The surface that the binder covered on its target, a 4,5-dioxygenase from Pseudomonadota, consisted mostly of loop, bordered by a helical face and a little strand. It offered charged side chains, aromatic rings and exposed backbone groups to an antibody Fv. All structures and binding outcomes described here were predicted by computer, and none was measured.

Target sequence: MIPADPARRSGESPAVESWHAHVYFDAATRDAAWALRERIVATFGAAMQMGRFHERPVGPHPRWSYQVAFKPEEFARIATWLALHHDGLDVFLHPNTGDALTDHRDRAIWIGRSHVLDLAVLGG

Starting Fv: VH: EVQLVQSGAEVKKPGSSVKVSCKASGYTFSSYYISWVRQAPGQGLEWMGEIFPKYGATYYAQKFQGRVTITADESTSTAYMELSSLRSEDTAVYYCARSMIDTPVFDYWGQGTLVTVSS VL: NFMLTQPHSVSESPGKTVTISCTRSSGSFLIVELQWYQQRPGSAPTTVIYRRDERPSGVPDRFSGSIDSSSNSASLTISGLKTEDEADYYCQSTDDFGYLIVFGGGTKLTVL

The predicted pose of the binder on its target:
């Protein structure tokens, strides 16, 4: 007889409700960023939510960007794919825990080169 | 608390212009899109255009291109929509609404401004 | 440009379930997100669904959204209908860049 589920592990810290991946680009890489955006949609479909294509810095991001939002169960698949297929574009990943400043400042993951964020816009 | 407070109702003659204001409070004004959406009596919602105040970047619906001008004044946290060459079919309630940066959802709306165009 | 097409009206009895459709004429709901708004007479619209299926805080879980990519359509489903759900409902999306915003024509929901 197989025992019942071996009980939950220890108590949890703040839950990760979702992840954001921000693909960074500029005027020179705009077409490459758009092409990558189309491949992300084709590969993942409804497993993520695609944000607006920003041809200007928005929020804390120092470069042009677009956001890919996804649930934690998709993280391994999406982050692995982005690591392999980012085509030289830099990607900023962070969790969403309800503490945006900490999530961007202390919990950042970078594919490619890192960038200095404008954290002041997250101060509230 | 985020608030968008619009200017009062207007009565205009055909061929004139109207300028409606939208005063924002409770958030960082320059960091969110402001859209203008109108609704003629008994009709649906119709998007007119938007502005990103930090850069003054505007996008207009093709139907209104050339007649609408959307501006923002960061010092007063106020957005404006001016519609020119008014016609009777421009009679509507005009709303301003805040749009989130990445998801184009309107999370806060002004109370609406009735503009009546009559001869 | 593209259009979002909704039925002009739907009706259903209290306690039942209704579905309001929104069909996109070109482009794909998988590339861009879709929102749903409720508007009661004399009031500004309020968001009931964003990002195809998410509810803002305070919206009852009897409101749900879905996408059918094969028909390029979205649905707002309201279960356990209440008389207070009687309103106009609008879907809304953007072009592929997220620059140009489009509303559906609206659907009047009557709860009989």
């Amino acid at each position: 007889m197989i025992p019942a589920d071996p009980a939950r592990r220890s108590g949890e810290s703040p839950a990760v409700e979702s992840w954001h991946a921000h693909v960074y680009f500029d005027a020179a890489t705009r077409d490459a960023a758009w092409a990558l955006r189309e491949r992300i949609v084709a590969t993942f479909g409804a497993a993520m939510q695609m944000g607006r294509f920003h041809e200007r810095p928005v929020g804390p991001h120092p470069r042009w960007s677009y956001q890919v939002a996804f649930k934690p169960e998709e993280f391994a698949r999406i982050a692995t794919w982005l690591a392999l297929h980012h085509d030289g574009l830099d990607v900023f990943l962070h969790p969403n825990t309800g503490d945006a400043l900490t999530d961007h400042r202390d919990r950042a993951i970078w594919i490619g080169r890192s960038h200095v964020l404008d954290l002041a816009v997250l101060g509230g | 608390e985020v608030q968008l407070v619009q200017s009062g109702a207007e009565v205009k003659k055909p061929g004139s212009s109207v300028k409606v204001s939208c005063k924002a409070s409770g958030y960082t004004f320059s960091s969110y899109y402001i859209s203008w959406v109108r609704q003629a009596p008994g009709q649906g919602l119709e998007w007119m255009g938007e502005i990103f105040p930090k850069y003054g970047a505007t996008y207009y619906a093709q139907k209104f291109q050339g007649r609408v001008t959307i501006t923002a004044d960061e010092s007063t946290s106020t957005a404006y929509m001016e519609l020119s060459s008014l016609r009777s079919e421009d009679t509507a309630v005009y709303y301003c609404a805040r749009s989130m940066i990445d998801t184009p959802v309107f999370d806060y709306w002004g109370q609406g401004t009735l503009v009546t165009v009559s001869s | 440009n593209f259009m979002l097409t909704q039925p002009h009206s739907v009706s259903e009895s209290p306690g039942k379930t209704v579905t309001i459709s929104c069909t996109r004429s070109s482009g794909s709901f998988l590339i861009v997100e879709l929102q749903w708004y409720q508007q009661r007479p004399g009031s500004a619209p309020t968001t009931v669904i964003y990002r195809r299926d998410e509810r803002p805080s305070g919206v009852p879980d009897r409101f749900s959204g879905s996408i059918d990519s094969s028909s390029n359509s979205a649905s707002l489903t309201i279960s356990g209908l209440k008389t207070e759900d009687e309103a106009d409902y609008y879907c809304q999306s953007t072009d592929d860049f997220g620059y140009l915003i489009v509303f559906g024509g609206g659907t009047k929901l009557t709860v009989l």

Binder residues carry the prefix H: for the heavy chain or L: for the light chain, and target residues carry none. Numbering runs sequentially along each chain and follows no antibody scheme.

In the starting model, the heavy chain gathered around target Arg52 and extended along Arg56, Pro57 and Val58. The light chain covered helical Trp34, Arg37 and Val41, along with loop residues between Gly45 and Glu55. Each candidate was built from the best design so far, the incumbent, and compared with it.

The first candidate combined H:Y55L, H:M100D and L:G98R, and the prediction was that, if tested, it should come out behind the incumbent. H:Tyr55 had rested against Arg56 and Pro57 and hydrogen-bonded to the Pro57 backbone. H:Met100 had grazed Arg52, to which L:Gly98 made a backbone hydrogen bond. The candidate could not be placed reliably on the target, and no single substitution could be blamed.

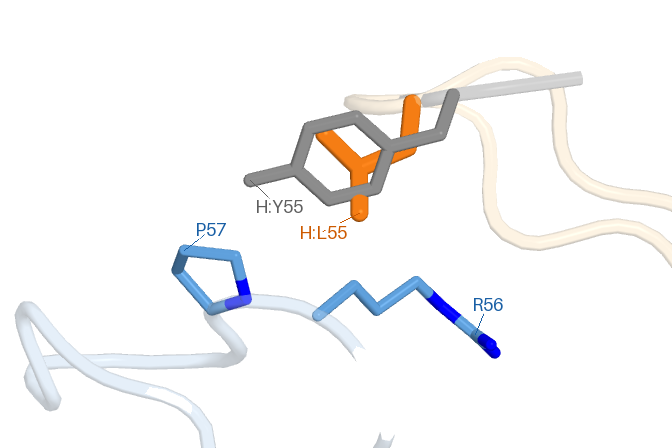
The H:Y55L site is shown with Arg56 and Pro57, with the old side chain in gray, the new one in orange and target residues in blue. These views use one predicted model apiece and draw its polar contacts as dashes; some don't hold up in repeat predictions, and the text doesn't count them.

For H:D102S, the computed call was worse. H:Asp102, in CDR-H3, had paired its backbone with that of Arg52, hydrogen-bonded to His54 and packed against Gln67. No dependable pose emerged for serine. Since it has the same backbone groups, the loss probably reflected its shorter reach or missing charge.

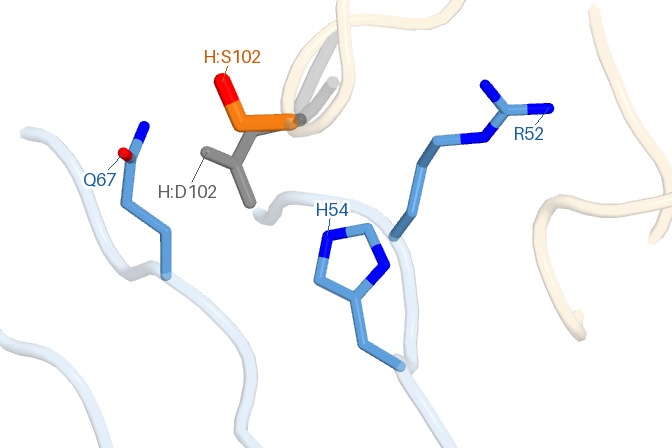
H:D102S is overlaid on the earlier design's pose, beside Arg52, His54 and Gln67.

Binding was next modelled for H:D102I, and the result was a loss relative to the incumbent. The new contacts were uncertain, but isoleucine is branched and nonpolar, and its side chain could not have replaced the aspartate's hydrogen bond to His54.

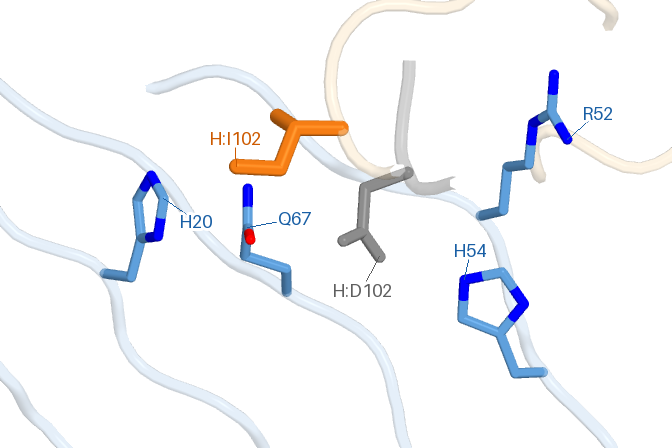
H:D102I is shown with target His20, Arg52, His54 and Gln67.

The interaction made by the L:R51Y candidate was predicted to lose strength against the incumbent. L:Arg51, in CDR-L2, had lain against Gln49 and bonded to it through its own backbone. A rigid ring may have fitted there less well than a flexible, charged chain, although there was no trustworthy structure to confirm this.

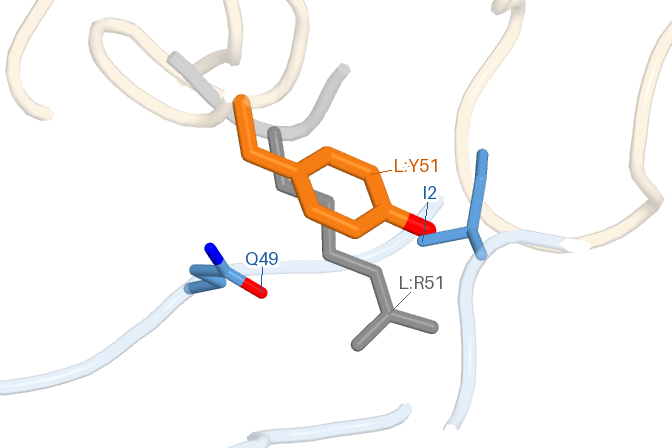
L:R51Y is shown with target Ile2 and Gln49.

If tested, L:R51G was expected to fall behind the incumbent. Glycine removed the side chain that had met Gln49, and the binding geometry was left unresolved. Losses with both a bulky ring and no side chain suggested that arginine's particular shape or charge mattered.

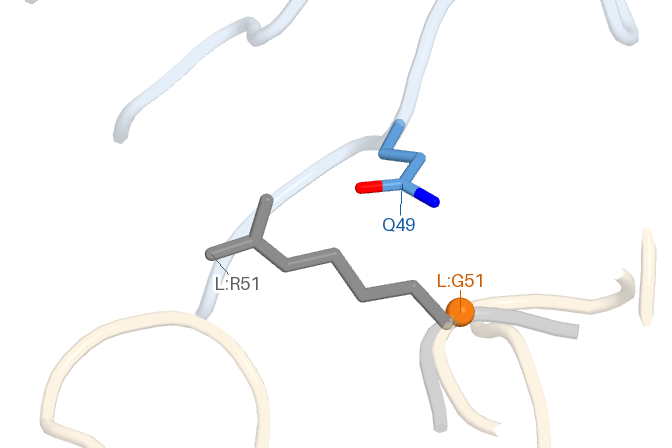
L:R51G is shown beside target Gln49.

For H:I101F, the predicted call was no real difference. In CDR-H3, isoleucine had packed against Val58, whereas phenylalanine lay against Gly59 and Pro60 and made a backbone hydrogen bond to His54. Arg56 gained a hydrogen bond from H:Tyr33 and packing from H:Tyr59. Meanwhile, hydrogen bonds were lost from H:Tyr55 to Pro57, H:Asp102 to His54 and L:Tyr99 to Phe53. The changes apparently cancelled, and isoleucine stayed.

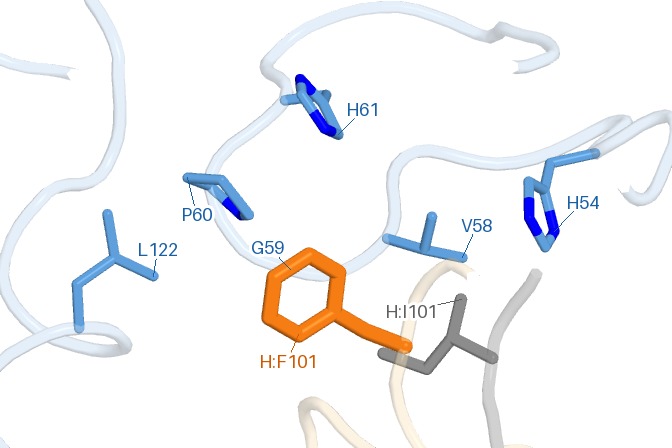
H:I101F is shown among target residues including His54, Val58, Gly59 and Pro60.

When binding was computed for H:E50Q, L:I31Y and L:R52I together, the result was a loss. H:Glu50 had formed a salt bridge with target Arg52, L:Ile31 had packed against Val41, and L:Arg52 had hydrogen-bonded to the Met48 backbone. Neutralizing the acid, enlarging the packing residue or removing the donor could each have been costly, but the model was too uncertain to distinguish them.

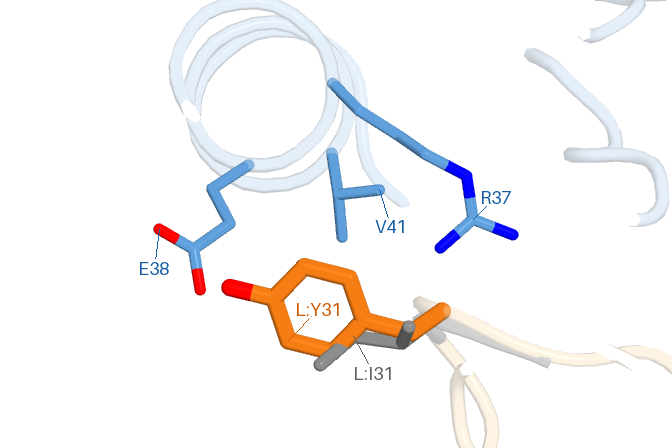
L:I31Y is overlaid on the earlier design's pose, beside Arg37, Glu38 and Val41.

With H:D102A, the modelled interaction lost strength against the incumbent. Alanine has no carboxylate to offer His54 and little surface for Gln67, and the candidate found no convincing placement. A loss with so small a residue argued that crowding alone did not explain this position's sensitivity.

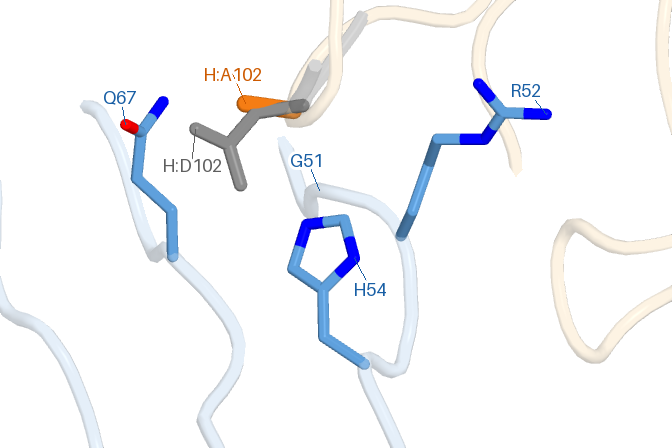
H:D102A is overlaid on the earlier design's pose, with Gly51, Arg52, His54 and Gln67.

A candidate carrying H:S99E, H:D102Y and L:R52F was expected to trail the incumbent in a test. H:Ser99 had only brushed target Arg52, while the other substitutions replaced the partners of His54 and the Met48 backbone with aromatic rings. The new arrangement could not be established. The outcome agreed with earlier replacements of H:Asp102 but could not be assigned to that change alone.

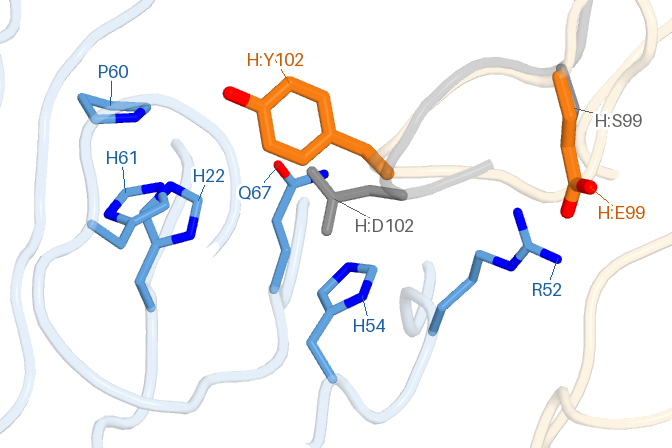
H:D102Y and H:S99E are overlaid on the earlier design's pose, among target residues including Arg52, His54 and Gln67.

For L:E33D, the computed call was better. Glutamate in CDR-L1 had packed against Gln49, whereas aspartate, one methylene shorter, only skimmed Gln49 and Met50. Reduced contact did not itself explain a gain, though the shorter acid may have been easier to accommodate beside this loop. This candidate replaced the starting design as the incumbent.

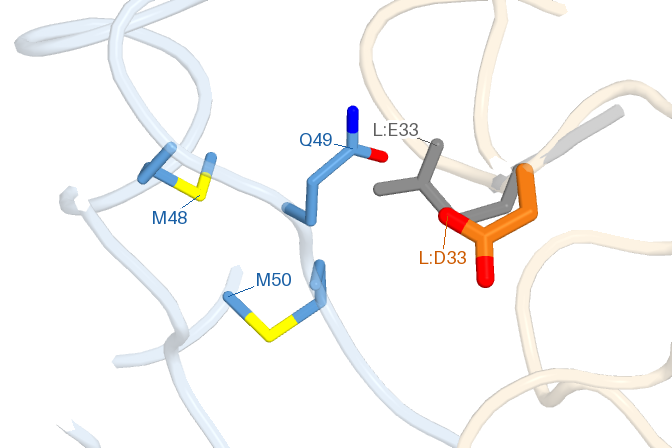
L:E33D is shown with target Met48, Gln49 and Met50.

Binding was then modelled for H:T103I, and the result was a large loss relative to the incumbent. H:Thr103 had made only glancing contact with Arg52, and the candidate yielded no reliable pose, so the contacts left the size of the effect unexplained. Threonine's hydroxyl or smaller size may have helped CDR-H3 hold its shape.

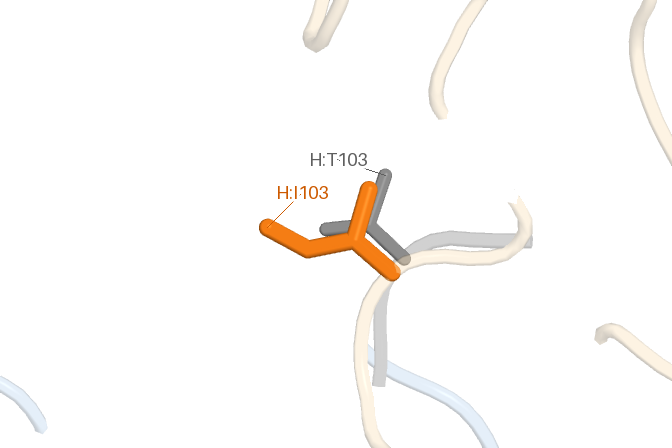
H:T103I is shown with no target residue near enough to be drawn.

The interaction made by the L:F97Y candidate was predicted to gain a great deal of strength over the incumbent. Either ring, in CDR-L3, packed against Trp34 and Phe53, and the backbone pairing with Phe53 persisted. A new hydrogen bond appeared elsewhere, between L:Glu54 and Gln49. With no new contact for the hydroxyl, a subtle shift in how the light chain sat was one possible explanation. L:F97Y joined L:E33D in the incumbent.

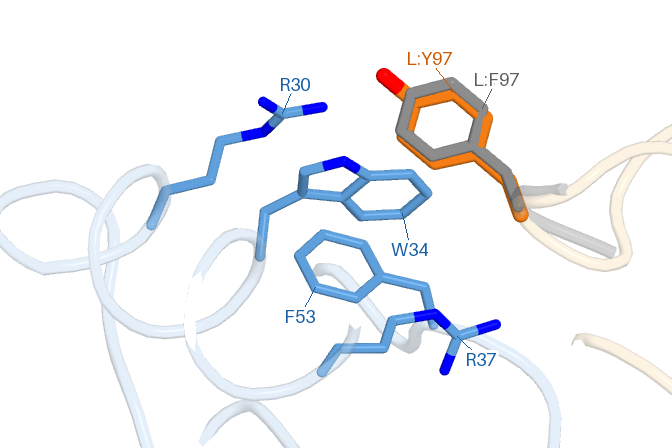
L:F97Y is shown with target Arg30, Trp34, Arg37 and Phe53.

The next candidate combined H:A57L, the reversion L:Y97F and L:Y99R, and if tested it was expected to come out ahead of the incumbent. H:Leu57, like alanine, scarcely reached Arg56, and L:Phe97 kept the tyrosine's contacts. L:Arg99 retained the hydrogen bond to the Phe53 backbone and turned the one with Glu55 into a salt bridge, while bringing a positive charge near target Arg30. H:Tyr59 lost its hydrogen bond to Arg56. The salt bridge was a plausible benefit, but no candidate isolated it. All three substitutions were carried forward.

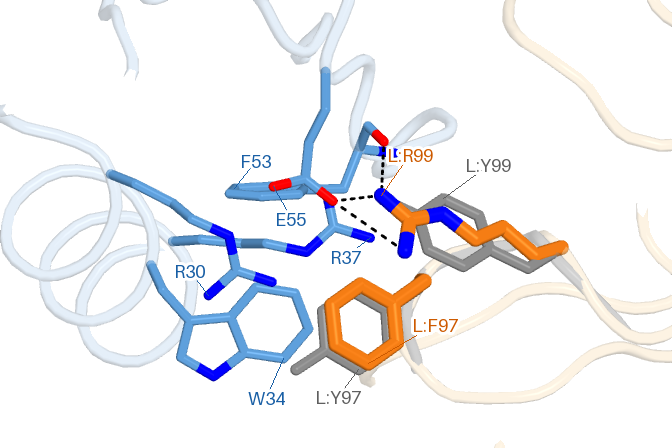
L:Y97F and L:Y99R are shown with target Arg30, Trp34, Arg37, Phe53 and Glu55.

For L:D96L, the predicted call was worse. Leucine preserved this CDR-L3 position's packing against Trp34 and its backbone hydrogen bond to Arg37, although L:Arg52 no longer packed against Ala46. The local contacts explained little, but an acid may have suited the neighbourhood of Arg37 better than a hydrocarbon did.

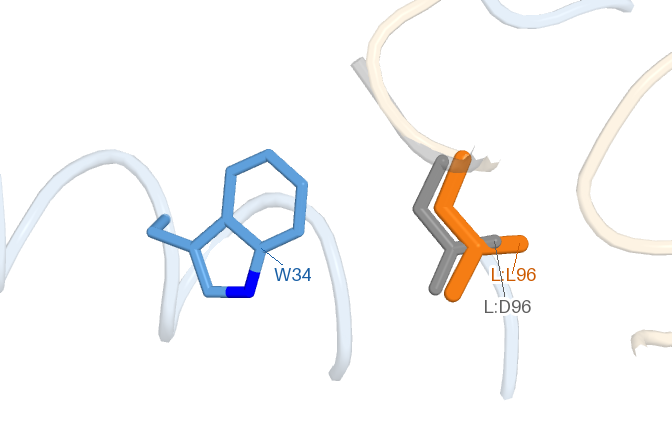
L:D96L is shown beside target Trp34.

Computed binding for H:Y55V showed a loss relative to the incumbent. The CDR-H2 tyrosine had covered Arg56 and Pro57 and bonded to the Pro57 backbone, whereas valine only grazed Arg56. H:Leu57 now packed against Arg56, but this apparently did not make up for the missing ring and hydroxyl.

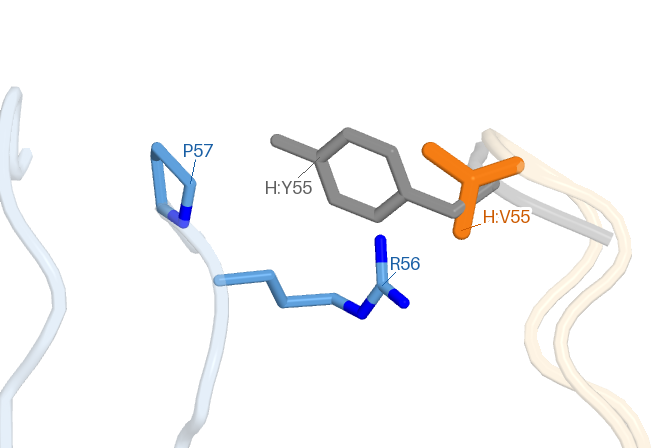
H:Y55V is shown with target Arg56 and Pro57.

With H:Y55N, the interaction was predicted to weaken against the incumbent. Asparagine made only marginal contact with Arg56 and Pro57 and lacked the hydrogen bond. Neither a new salt bridge from H:Lys54 to Asp118 nor packing of H:Leu57 against Arg56 offset the change. Polarity without tyrosine's reach seemed insufficient.

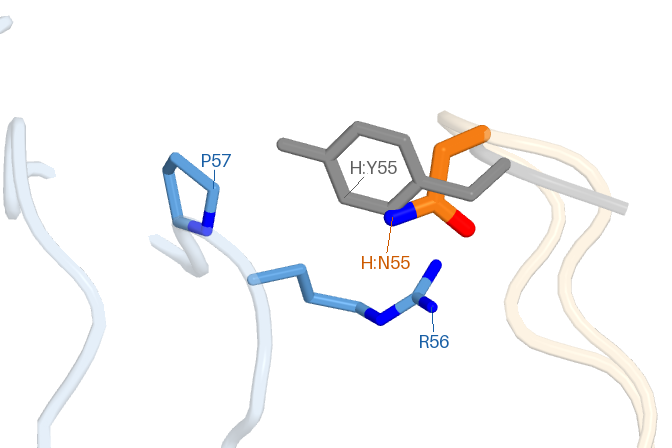
H:Y55N is shown with target Arg56 and Pro57.

If tested together, H:Y55F, H:D102E and L:L30H were expected to come out behind the incumbent. H:Phe55 kept the ring packing but lost the bond to the Pro57 backbone. H:Glu102 still paired with the Arg52 backbone and bonded to His54, and it added contact with both, but it lost the hydrogen bond that aspartate made to Gln67 in the incumbent. L:His30 packed against Gly45 and Ala46 as leucine had and added a bond to the Ala46 backbone, while L:Arg52 lost its packing there. New contacts thus did not guarantee a better prediction, and the separate effects remained unknown.

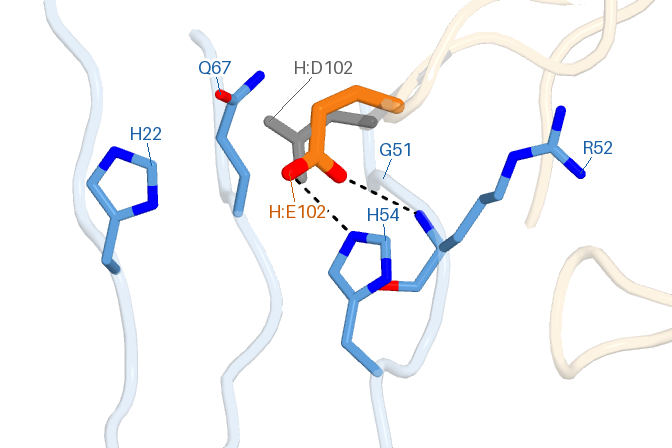
H:D102E is shown with target His22, Gly51, Arg52, His54 and Gln67.

The best design overall carried H:A57L, L:E33D and L:Y99R, with L:Phe97 restored. It was predicted to bind far better than the start, and its interface was modelled with confidence.

Best design: VH: EVQLVQSGAEVKKPGSSVKVSCKASGYTFSSYYISWVRQAPGQGLEWMGEIFPKYGLTYYAQKFQGRVTITADESTSTAYMELSSLRSEDTAVYYCARSMIDTPVFDYWGQGTLVTVSS VL: NFMLTQPHSVSESPGKTVTISCTRSSGSFLIVDLQWYQQRPGSAPTTVIYRRDERPSGVPDRFSGSIDSSSNSASLTISGLKTEDEADYYCQSTDDFGRLIVFGGGTKLTVL

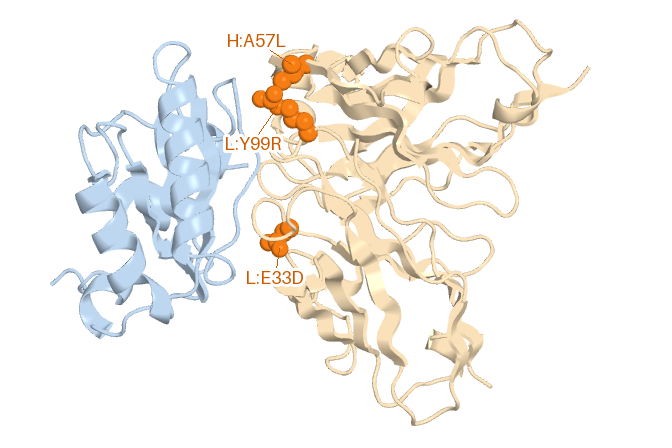
The whole final complex is shown with the target in pale blue, the binder in pale orange and the side chains that differ from the start as orange spheres.

The predictions favored a binder that surrounded target Arg52, with an acid at H:Glu50, packing from H:Tyr33 and H:Pro104, and backbone hydrogen bonds from CDR-H3 and L:Gly98. Much of that arrangement was seen in the models without being varied singly. Direct comparisons supported aspartate at H:102 facing His54 and Gln67, threonine at H:103, and tyrosine at H:55 across Arg56 and Pro57. H:101 accepted either isoleucine or phenylalanine.

On the light chain, the predictions favored aspartate at L:33 and arginine at L:51 near Gln49, aspartate at L:96, and an aromatic ring at L:97 against Trp34 and Phe53. Tyrosine was strongly preferred at L:97 when compared alone, but it was never tried with L:Arg99, whose pairing with Glu55 was supported only as part of a combination. The changes to avoid, by these predictions, were uncharged replacements for H:Asp102, shorter side chains at H:55, glycine or tyrosine at L:51, leucine at L:96 and, especially, isoleucine at H:103.